Designing a minibinder for a Mor domain protein

How does a small protein hold on to a helical surface where oily side chains lie among charged ones? It has to cover the oily patches without stranding a charge away from water or a partner. Our target is a Mor transcription activator domain-containing protein from Lachnospiraceae, and our binder has 63 residues. Every structure and binding effect here is predicted by computer, and none is measured.

The target: MDNLTRLDNLLDMDPLLLMEHLRKEVDLRFPDGIDTETGKMEAVQMLNKAAAYVCYFKEMETLARITKRDRKRQGCGKEEFDRILGVEEVMEAYKRIAEMHYDAITRMLYTKKLMLEETRMLGKTV

The starting binder: SAEIKRKSLEIYAAQDLEAAKAQLAYIRENAPGTENGYLYEQLLRFLIRKLRRENGLPDPEYN

Predicted complex (target, then binder):
Amino acid sequence: MDNLTRLDNLLDMDPLLLMEHLRKEVDLRFPDGIDTETGKMEAVQMLNKAAAYVCYFKEMETLARITKRDRKRQGCGKEEFDRILGVEEVMEAYKRIAEMHYDAITRMLYTKKLMLEETRMLGKTV
Amino acid sequence: SAEIKRKSLEIYAAQDLEAAKAQLAYIRENAPGTENGYLYEQLLRFLIRKLRRENGLPDPEYN
Repeated sequence: MDNLTRLDNLLDMDPLLLMEHLRKEVDLRFPDGIDTETGKMEAVQMLNKAAAYVCYFKEMETLARITKRDRKRQGCGKEEFDRILGVEEVMEAYKRIAEMHYDAITRMLYTKKLMLEETRMLGKTV
Repeated sequence: SAEIKRKSLEIYAAQDLEAAKAQLAYIRENAPGTENGYLYEQLLRFLIRKLRRENGLPDPEYN
């Protein structure tokens, strides 16, 4: 199913219902820890998932914006316009949440890399 | 935080325009960059637009 079809199925949802629907479906988590190789691999998987959600929600936001513009040009009422704008803004919110996860996990992995490099240097001088 | 979710949903259920405006400002000041901040900001924006439309007030986003 393409994203334009998915958007069409969501445009009639009240933004509160849409927001709660997406909250249940969107699987974004922070790693419990990255000290093991398994933990690092899970963090990389979460990072890739967050990146995929950023792309998805950016496209959904864009499609909603275009749909809103086109329906206004076709003479839609204020209530329909406000509903599509609400959908657009919910998509933007989830995009930003996915970006937040991506950035946080990236920082965790980078910080761990620096800590491991420091430990190796200290071990060499001991 | 859970308090932002609870309060925002309470305001949404009450359909209270002045409370929605106050809560939106609170979120922007105190919870920018949080998951509940992002989500409930948009819900409150929708509520404010809805209540303004229902009361015949201007909607600059539509026109």

The binder's third helix makes most of the contacts, with help from its first helix and its tail. It meets the target's nonpolar Pro15, Leu16, Met19 and Ile97, and the charged Arg23, Asp82 and Glu89. Each variant is built on the current lead, the best design so far, and compared with it.

Tell me, does F46L/Y62R affect binding? It seems to: predicted binding weakens. The binder's Phe46 rests on target Pro15, whereas leucine turns to Leu16 and Glu89. In the tail, Tyr62 hydrogen-bonds to target Lys72 and Cys76 and lies against Gly77, Lys78 and Phe81, but arginine finds no stable contact. Two aromatic rings go at once, and either loss could be responsible.

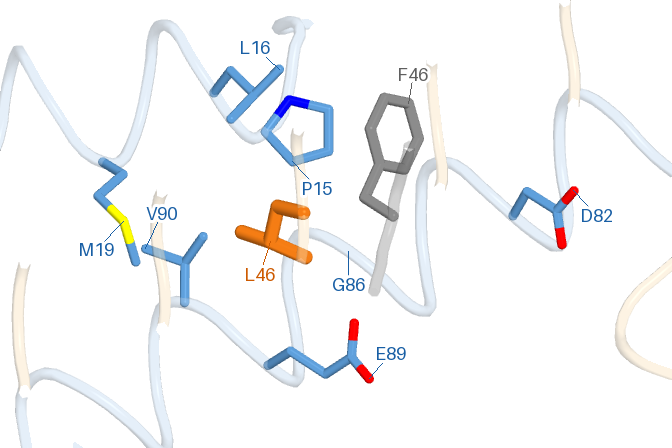
F46L near target Pro15, Leu16 and Glu89, with the old side chain gray, the new one orange and target residues blue. These views use one predicted model apiece and draw its polar contacts as dashes; the text goes by what most predictions agree on, which may be fewer bonds.

Is L9I/L39E better, worse or the same as the current lead? About the same, by prediction. The binder's Ile9 touches target Leu16 just as leucine does. Glu39, on the third helix, keeps leucine's contacts with target Met19, Tyr94 and Ile97, adding a salt bridge to Arg23 and a hydrogen bond to Tyr94. Those partners may repay the cost of putting a charge in an oily place.

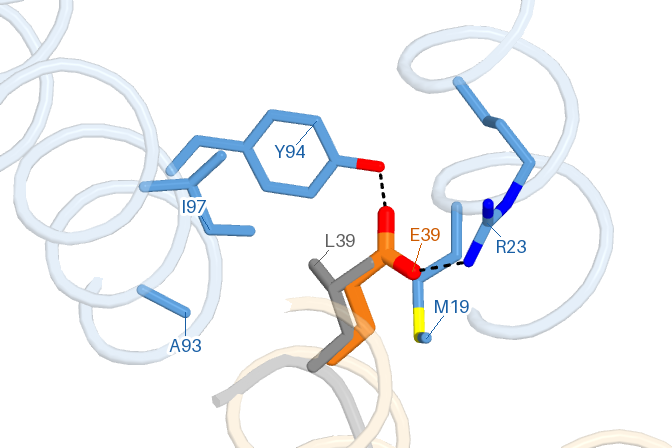
L39E among target Met19, Arg23, Tyr94 and Ile97.

Before we order Y38L/E61D, does it hurt binding? No, it is predicted to help, and this variant becomes the current lead. The binder's Tyr38 covers target Ala93, Arg96 and Ile97, while leucine keeps only Arg96. In the tail, Asp61 gives up glutamate's contact with target Leu85. Less contact does not explain a gain, and we cannot tell which mutation deserves the credit.

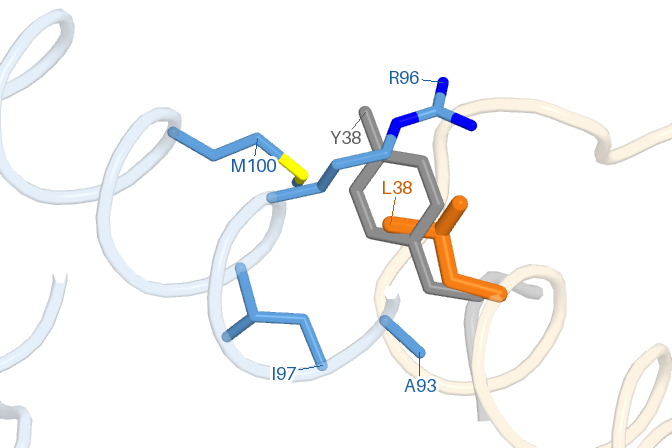
Y38L beside target Ala93, Arg96 and Ile97.

How does E35G/R49G affect the favourability of binding? The computed favourability falls sharply. The binder's Glu35 leans on target Ile97, which glycine only grazes. Arg49 lies against target Asp82 and Leu85 and pairs with Glu89, and all of that disappears. Glycine also tends to loosen helices, so two in the third helix may compound the damage.

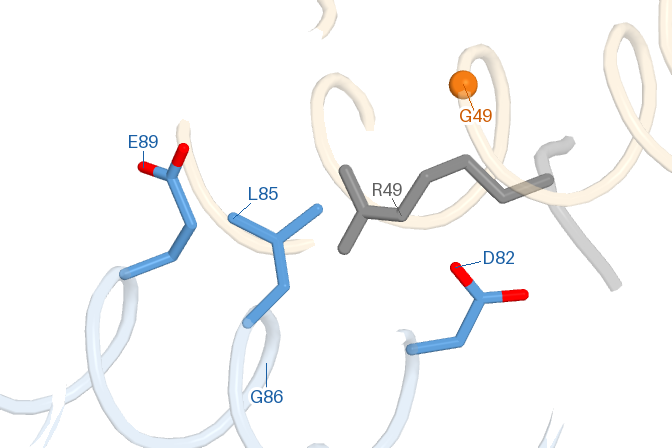
R49G opposite target Asp82, Leu85 and Glu89.

Frankly, is L38E/Q42L bad news? Yes, predicted binding suffers badly. The binder's Glu38 replaces packing on target Arg96 with a salt bridge. Leu42 keeps glutamine's contact with target Glu89 and adds Val90 and Ala93. But the binder's Tyr12 loses its hold on target Asp14 and Leu16. Attractive local contacts may come at the expense of the overall fit.

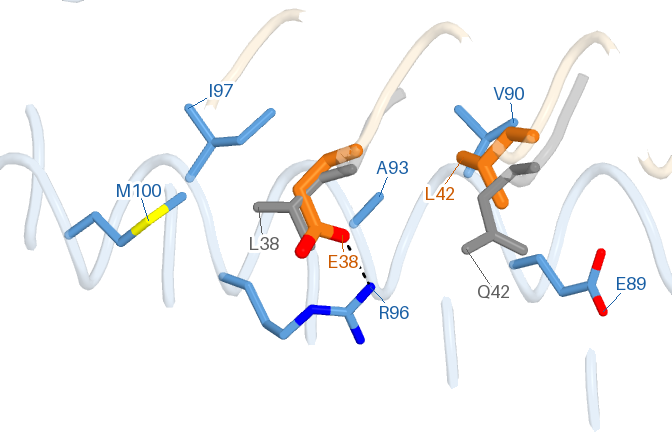
L38E/Q42L with target Glu89, Val90, Ala93 and Arg96.

In your opinion, does P32E/R53K push affinity up or down? Down, and far down, in the prediction. The binder's loop residue Pro32 only brushes target Arg96, and glutamate makes no lasting contact. Lys53 stays against target Lys78 but forms its salt bridge with Glu79, where arginine pairs with Asp82. The changed partner could matter, as could the loss of proline's stiffness.

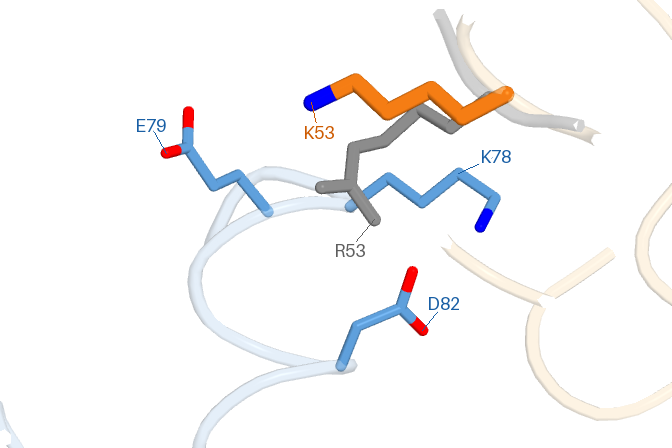
R53K near target Lys78, Glu79 and Asp82.

Does R45Q make a difference to binding? It doesn't appear to: the prediction is about level. The binder's Arg45 forms a salt bridge with target Glu89, which glutamine scarcely reaches. This bridge seems dispensable, perhaps because water competes well for the charges, or because the binder's Arg49 also pairs with Glu89.

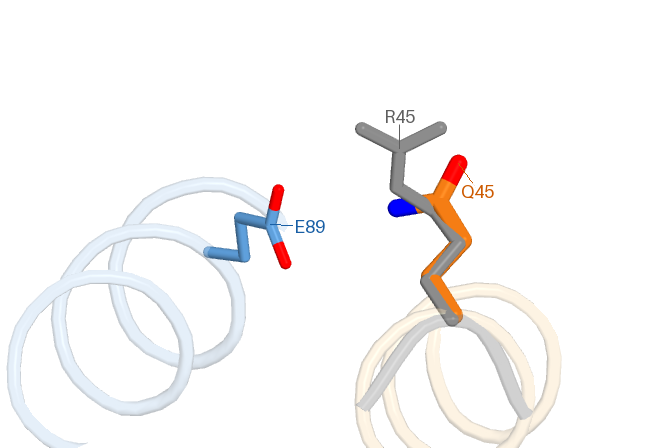
R45Q facing target Glu89.

How does L38A/Y40L compare with the current lead? It is predicted to be far worse. In the lead, the binder's Leu38 lies on target Arg96 and Tyr40 on Met19. Both side chains shrink, which plausibly leaves gaps, but the variant cannot be placed reliably on the target, so we have no new contacts to read.

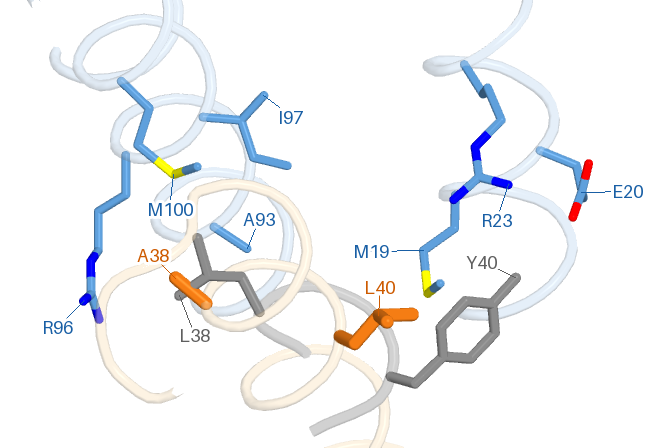
L38A/Y40L overlaid on the lead's pose, with target Met19 and Arg96.

Suppose we order R45Y/F46L: would binding suffer? Yes, severely, according to the prediction. No trustworthy bound arrangement emerges. The mutations remove the binder arginine that pairs with target Glu89 and the ring that covers Pro15. Since glutamine is tolerated at 45, suspicion falls on tyrosine's bulk or on the change at 46.

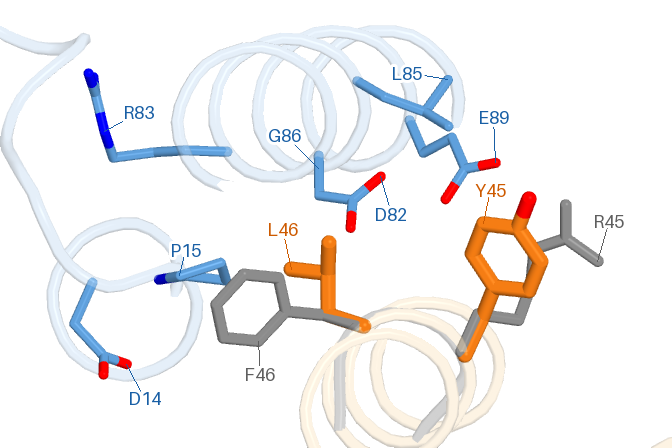
R45Y/F46L overlaid on the lead's pose, with target Pro15 and Glu89.

What does Y62W/N63D do to the favourability of binding? It goes up in the calculation, and we carry both mutations forward. In the lead, the binder's Tyr62 now just skims target Asp82. Tryptophan lies against target Lys72, Gly77, Lys78 and Phe81, with a backbone hydrogen bond to Lys72. The larger ring may settle the tail. Binder position 63 has no steady contact before or after, though its contribution is not tested separately.

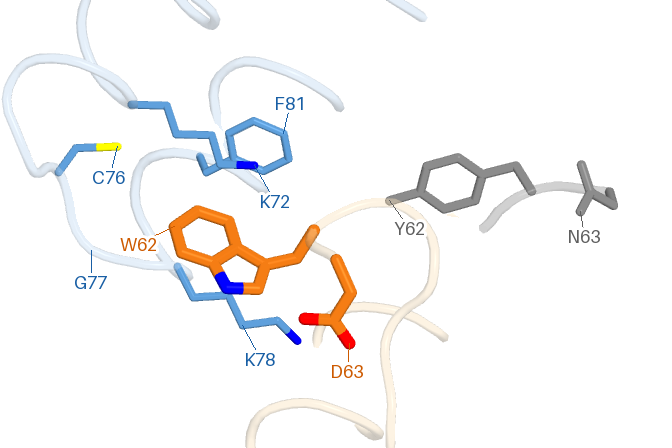
Y62W/N63D with the old binder overlaid on the new pose, near target Lys72, Lys78 and Phe81.

Is N36E/R53E bad news for binding? Yes, the modelled binding is weaker. At binder position 36, a hydrogen bond to target Arg23 becomes a salt bridge. Glu53 still touches target Lys78, but loses arginine's contact with Glu79 and its bridge to Asp82. Facing two acids with a third probably costs more than the new bridge returns.

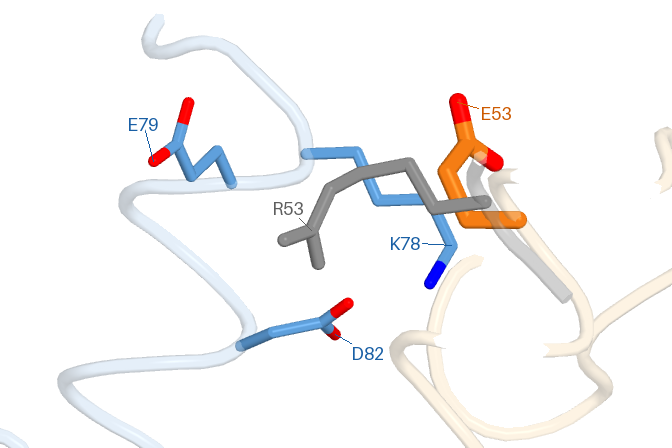
R53E opposite target Lys78, Glu79 and Asp82.

Which way does F46L alone move affinity? Steeply down, the prediction says. Leucine still touches target Pro15 and adds Gly86, but the binder's Leu43 slips off Pro15 and Tyr12 loses its hydrogen bond to target Asp14. With the mutation isolated, we can infer that the broad ring supports the surrounding fit in a way leucine cannot.

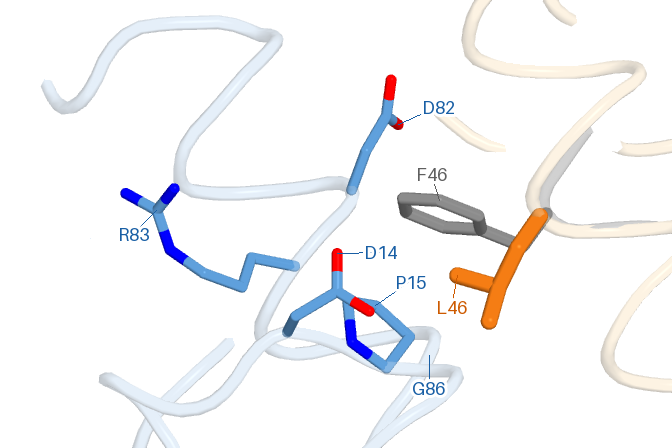
F46L among target Asp14, Pro15 and Gly86.

Does L38N affect binding? It seems to: predicted binding weakens greatly. The binder's Leu38 packs against target Arg96, and with asparagine no credible complex is found. Arginine has a nonpolar stem, which a short, polar amide probably covers poorly. That would also fit the poor showing of the variants with alanine or glutamate here.

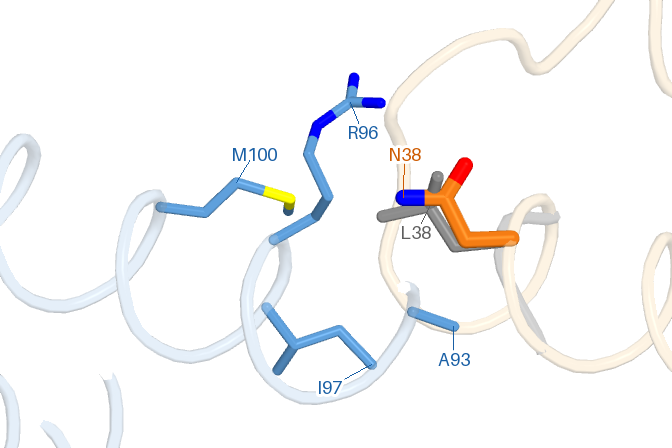
L38N overlaid on the lead's pose, with target Arg96 and Ile97.

Is R45K/F46W better, worse or the same? Much the same, as modelled. The binder's Lys45 preserves the salt bridge to target Glu89. Trp46 keeps target Pro15 and reaches Leu18, Arg83 and Gly86, while the binder's first helix loses contacts from Leu9 to target Leu16 and Tyr12 to Asp14. The gains and losses may cancel, and the lead stands.

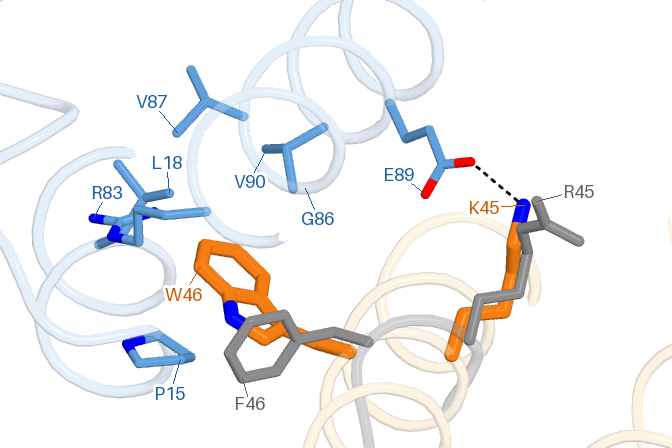
R45K/F46W with target Pro15, Leu18, Arg83 and Glu89.

Before E35I goes on the order sheet, does it hurt? Yes, predicted binding suffers heavily. The binder's Glu35 rests on target Ile97, so an oily replacement sounds reasonable, yet no dependable pose results. The old contact does not explain this. Perhaps a branched side chain suits the start of the helix poorly.

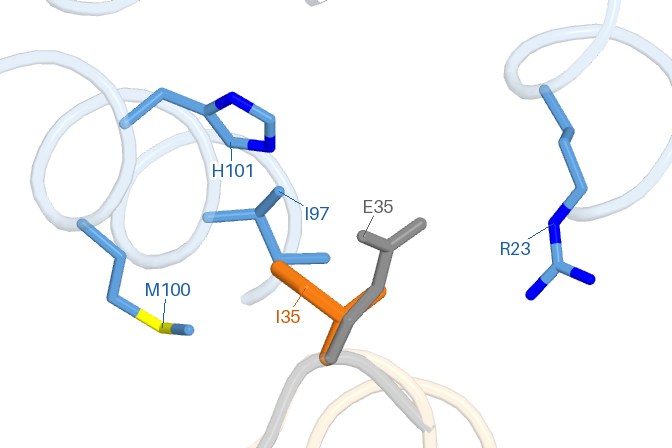
E35I overlaid on the lead's pose, with target Arg23, Ile97 and Met100.

How does the favourability of binding respond to T34M/F46T? It is computed to drop a long way. In the lead, the binder's loop residue Thr34 hardly meets target Met100, while Phe46 sits on Pro15. The variant's placement is too uncertain to inspect. Losing the ring is the likelier cause, given leucine's result, but methionine cannot be cleared.

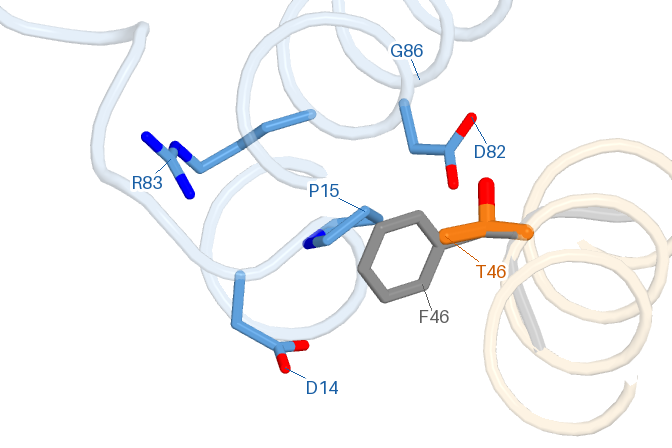
F46T overlaid on the lead's pose, with target Pro15 and Gly86.

Does R49D/R53H spell trouble? Yes, serious trouble for predicted binding, with no convincing complex. The lead's Arg49 and Arg53 pair with target Glu89 and Asp82, respectively. Aspartate brings a like charge to this acidic stretch, and histidine is shorter and mostly neutral, so both bridges are probably forfeited.

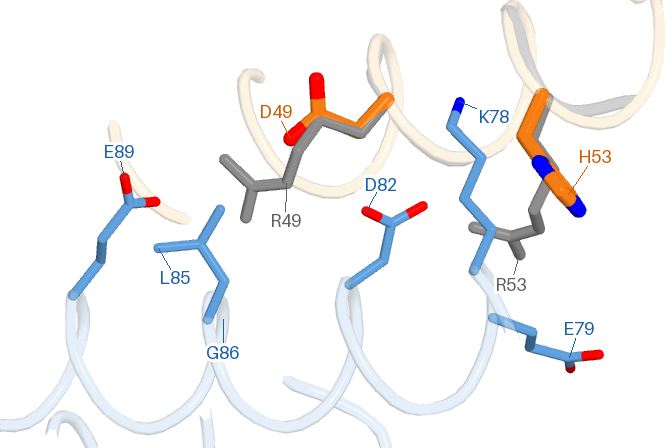
R49D/R53H overlaid on the lead's pose, with target Asp82, Leu85 and Glu89.

Would you say N36G/R49T raises or lowers affinity? It lowers the predicted affinity markedly. Again the binder finds no reliable placement. Glycine cannot supply Asn36's side-chain hydrogen bond to target Arg23, and threonine lacks Arg49's charge and its reach to target Leu85 and Glu89. Either loss could be enough.

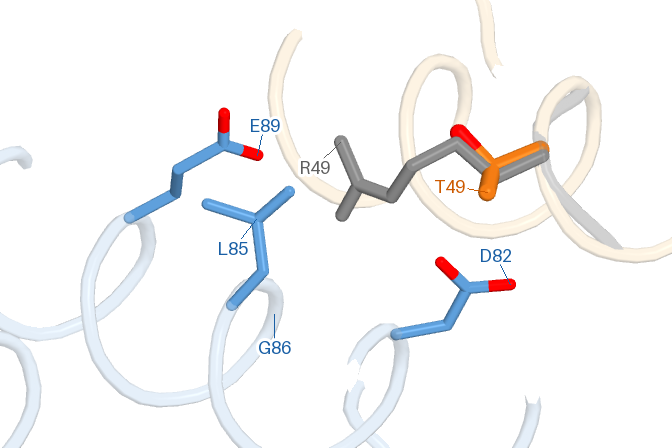
R49T overlaid on the lead's pose, with target Asp82, Leu85 and Glu89.

Tell me, does Q42N affect binding? It seems to: predicted binding improves, giving us a new lead. The binder's Gln42 simply lies against target Glu89. Asparagine, one carbon shorter, hydrogen-bonds to Glu89, including its backbone, and to Arg96, and also touches Ala93. The binder's Glu35 gains a salt bridge to target Arg23, although Arg49 and Arg53 shed some packing. The shorter amide seems better placed to satisfy its polar neighbours.

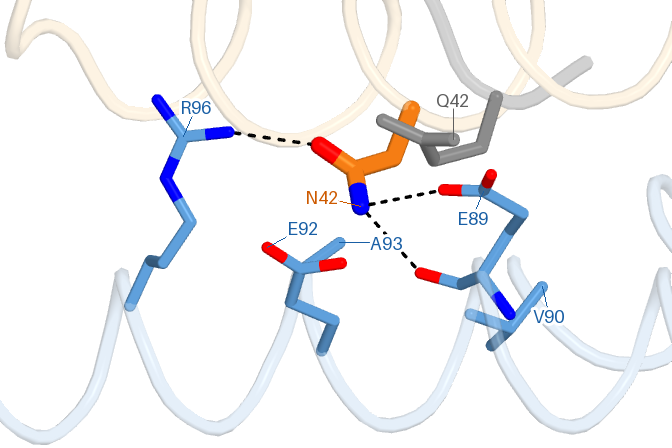
Q42N among target Glu89, Ala93 and Arg96.

The best design overall therefore carries Y38L/Q42N/E61D/Y62W/N63D. It is predicted to bind far better than the start, with a confidently modelled interface.

Its sequence: SAEIKRKSLEIYAAQDLEAAKAQLAYIRENAPGTENGLLYENLLRFLIRKLRRENGLPDPDWD

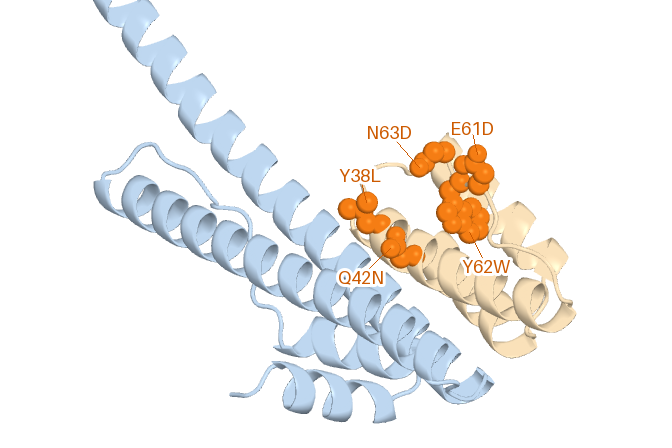
The final complex, with the target pale blue, the binder pale orange and side chains that differ from the start as orange spheres.

So what does this target want? The predictions favor a binder helix with a large aromatic ring at 46 over target Pro15, and leucine at 38 against target Arg96 and Ile97. Binder Leu39 and Leu43 cover target Met19, with Leu9 and Tyr12 on Leu16, though 39 appears to accept a glutamate that has polar partners. The predictions also favor a short amide at binder position 42, between target Glu89 and Arg96, and keeping Glu35 near target Arg23.

Along the target's acidic stretch, they favor binder arginines at 49 and 53, which end up on target Leu85 and Asp82, although every replacement there comes with a second mutation. Binder position 45 is more forgiving. The Trp62/Asp63 tail is favored as a pair, but its contacts do not persist in the final model. What the predictions discourage is a smaller side chain at 46, a small or polar one at 38, isoleucine at 35, and probably glycines in the helix or acids facing the target's acids.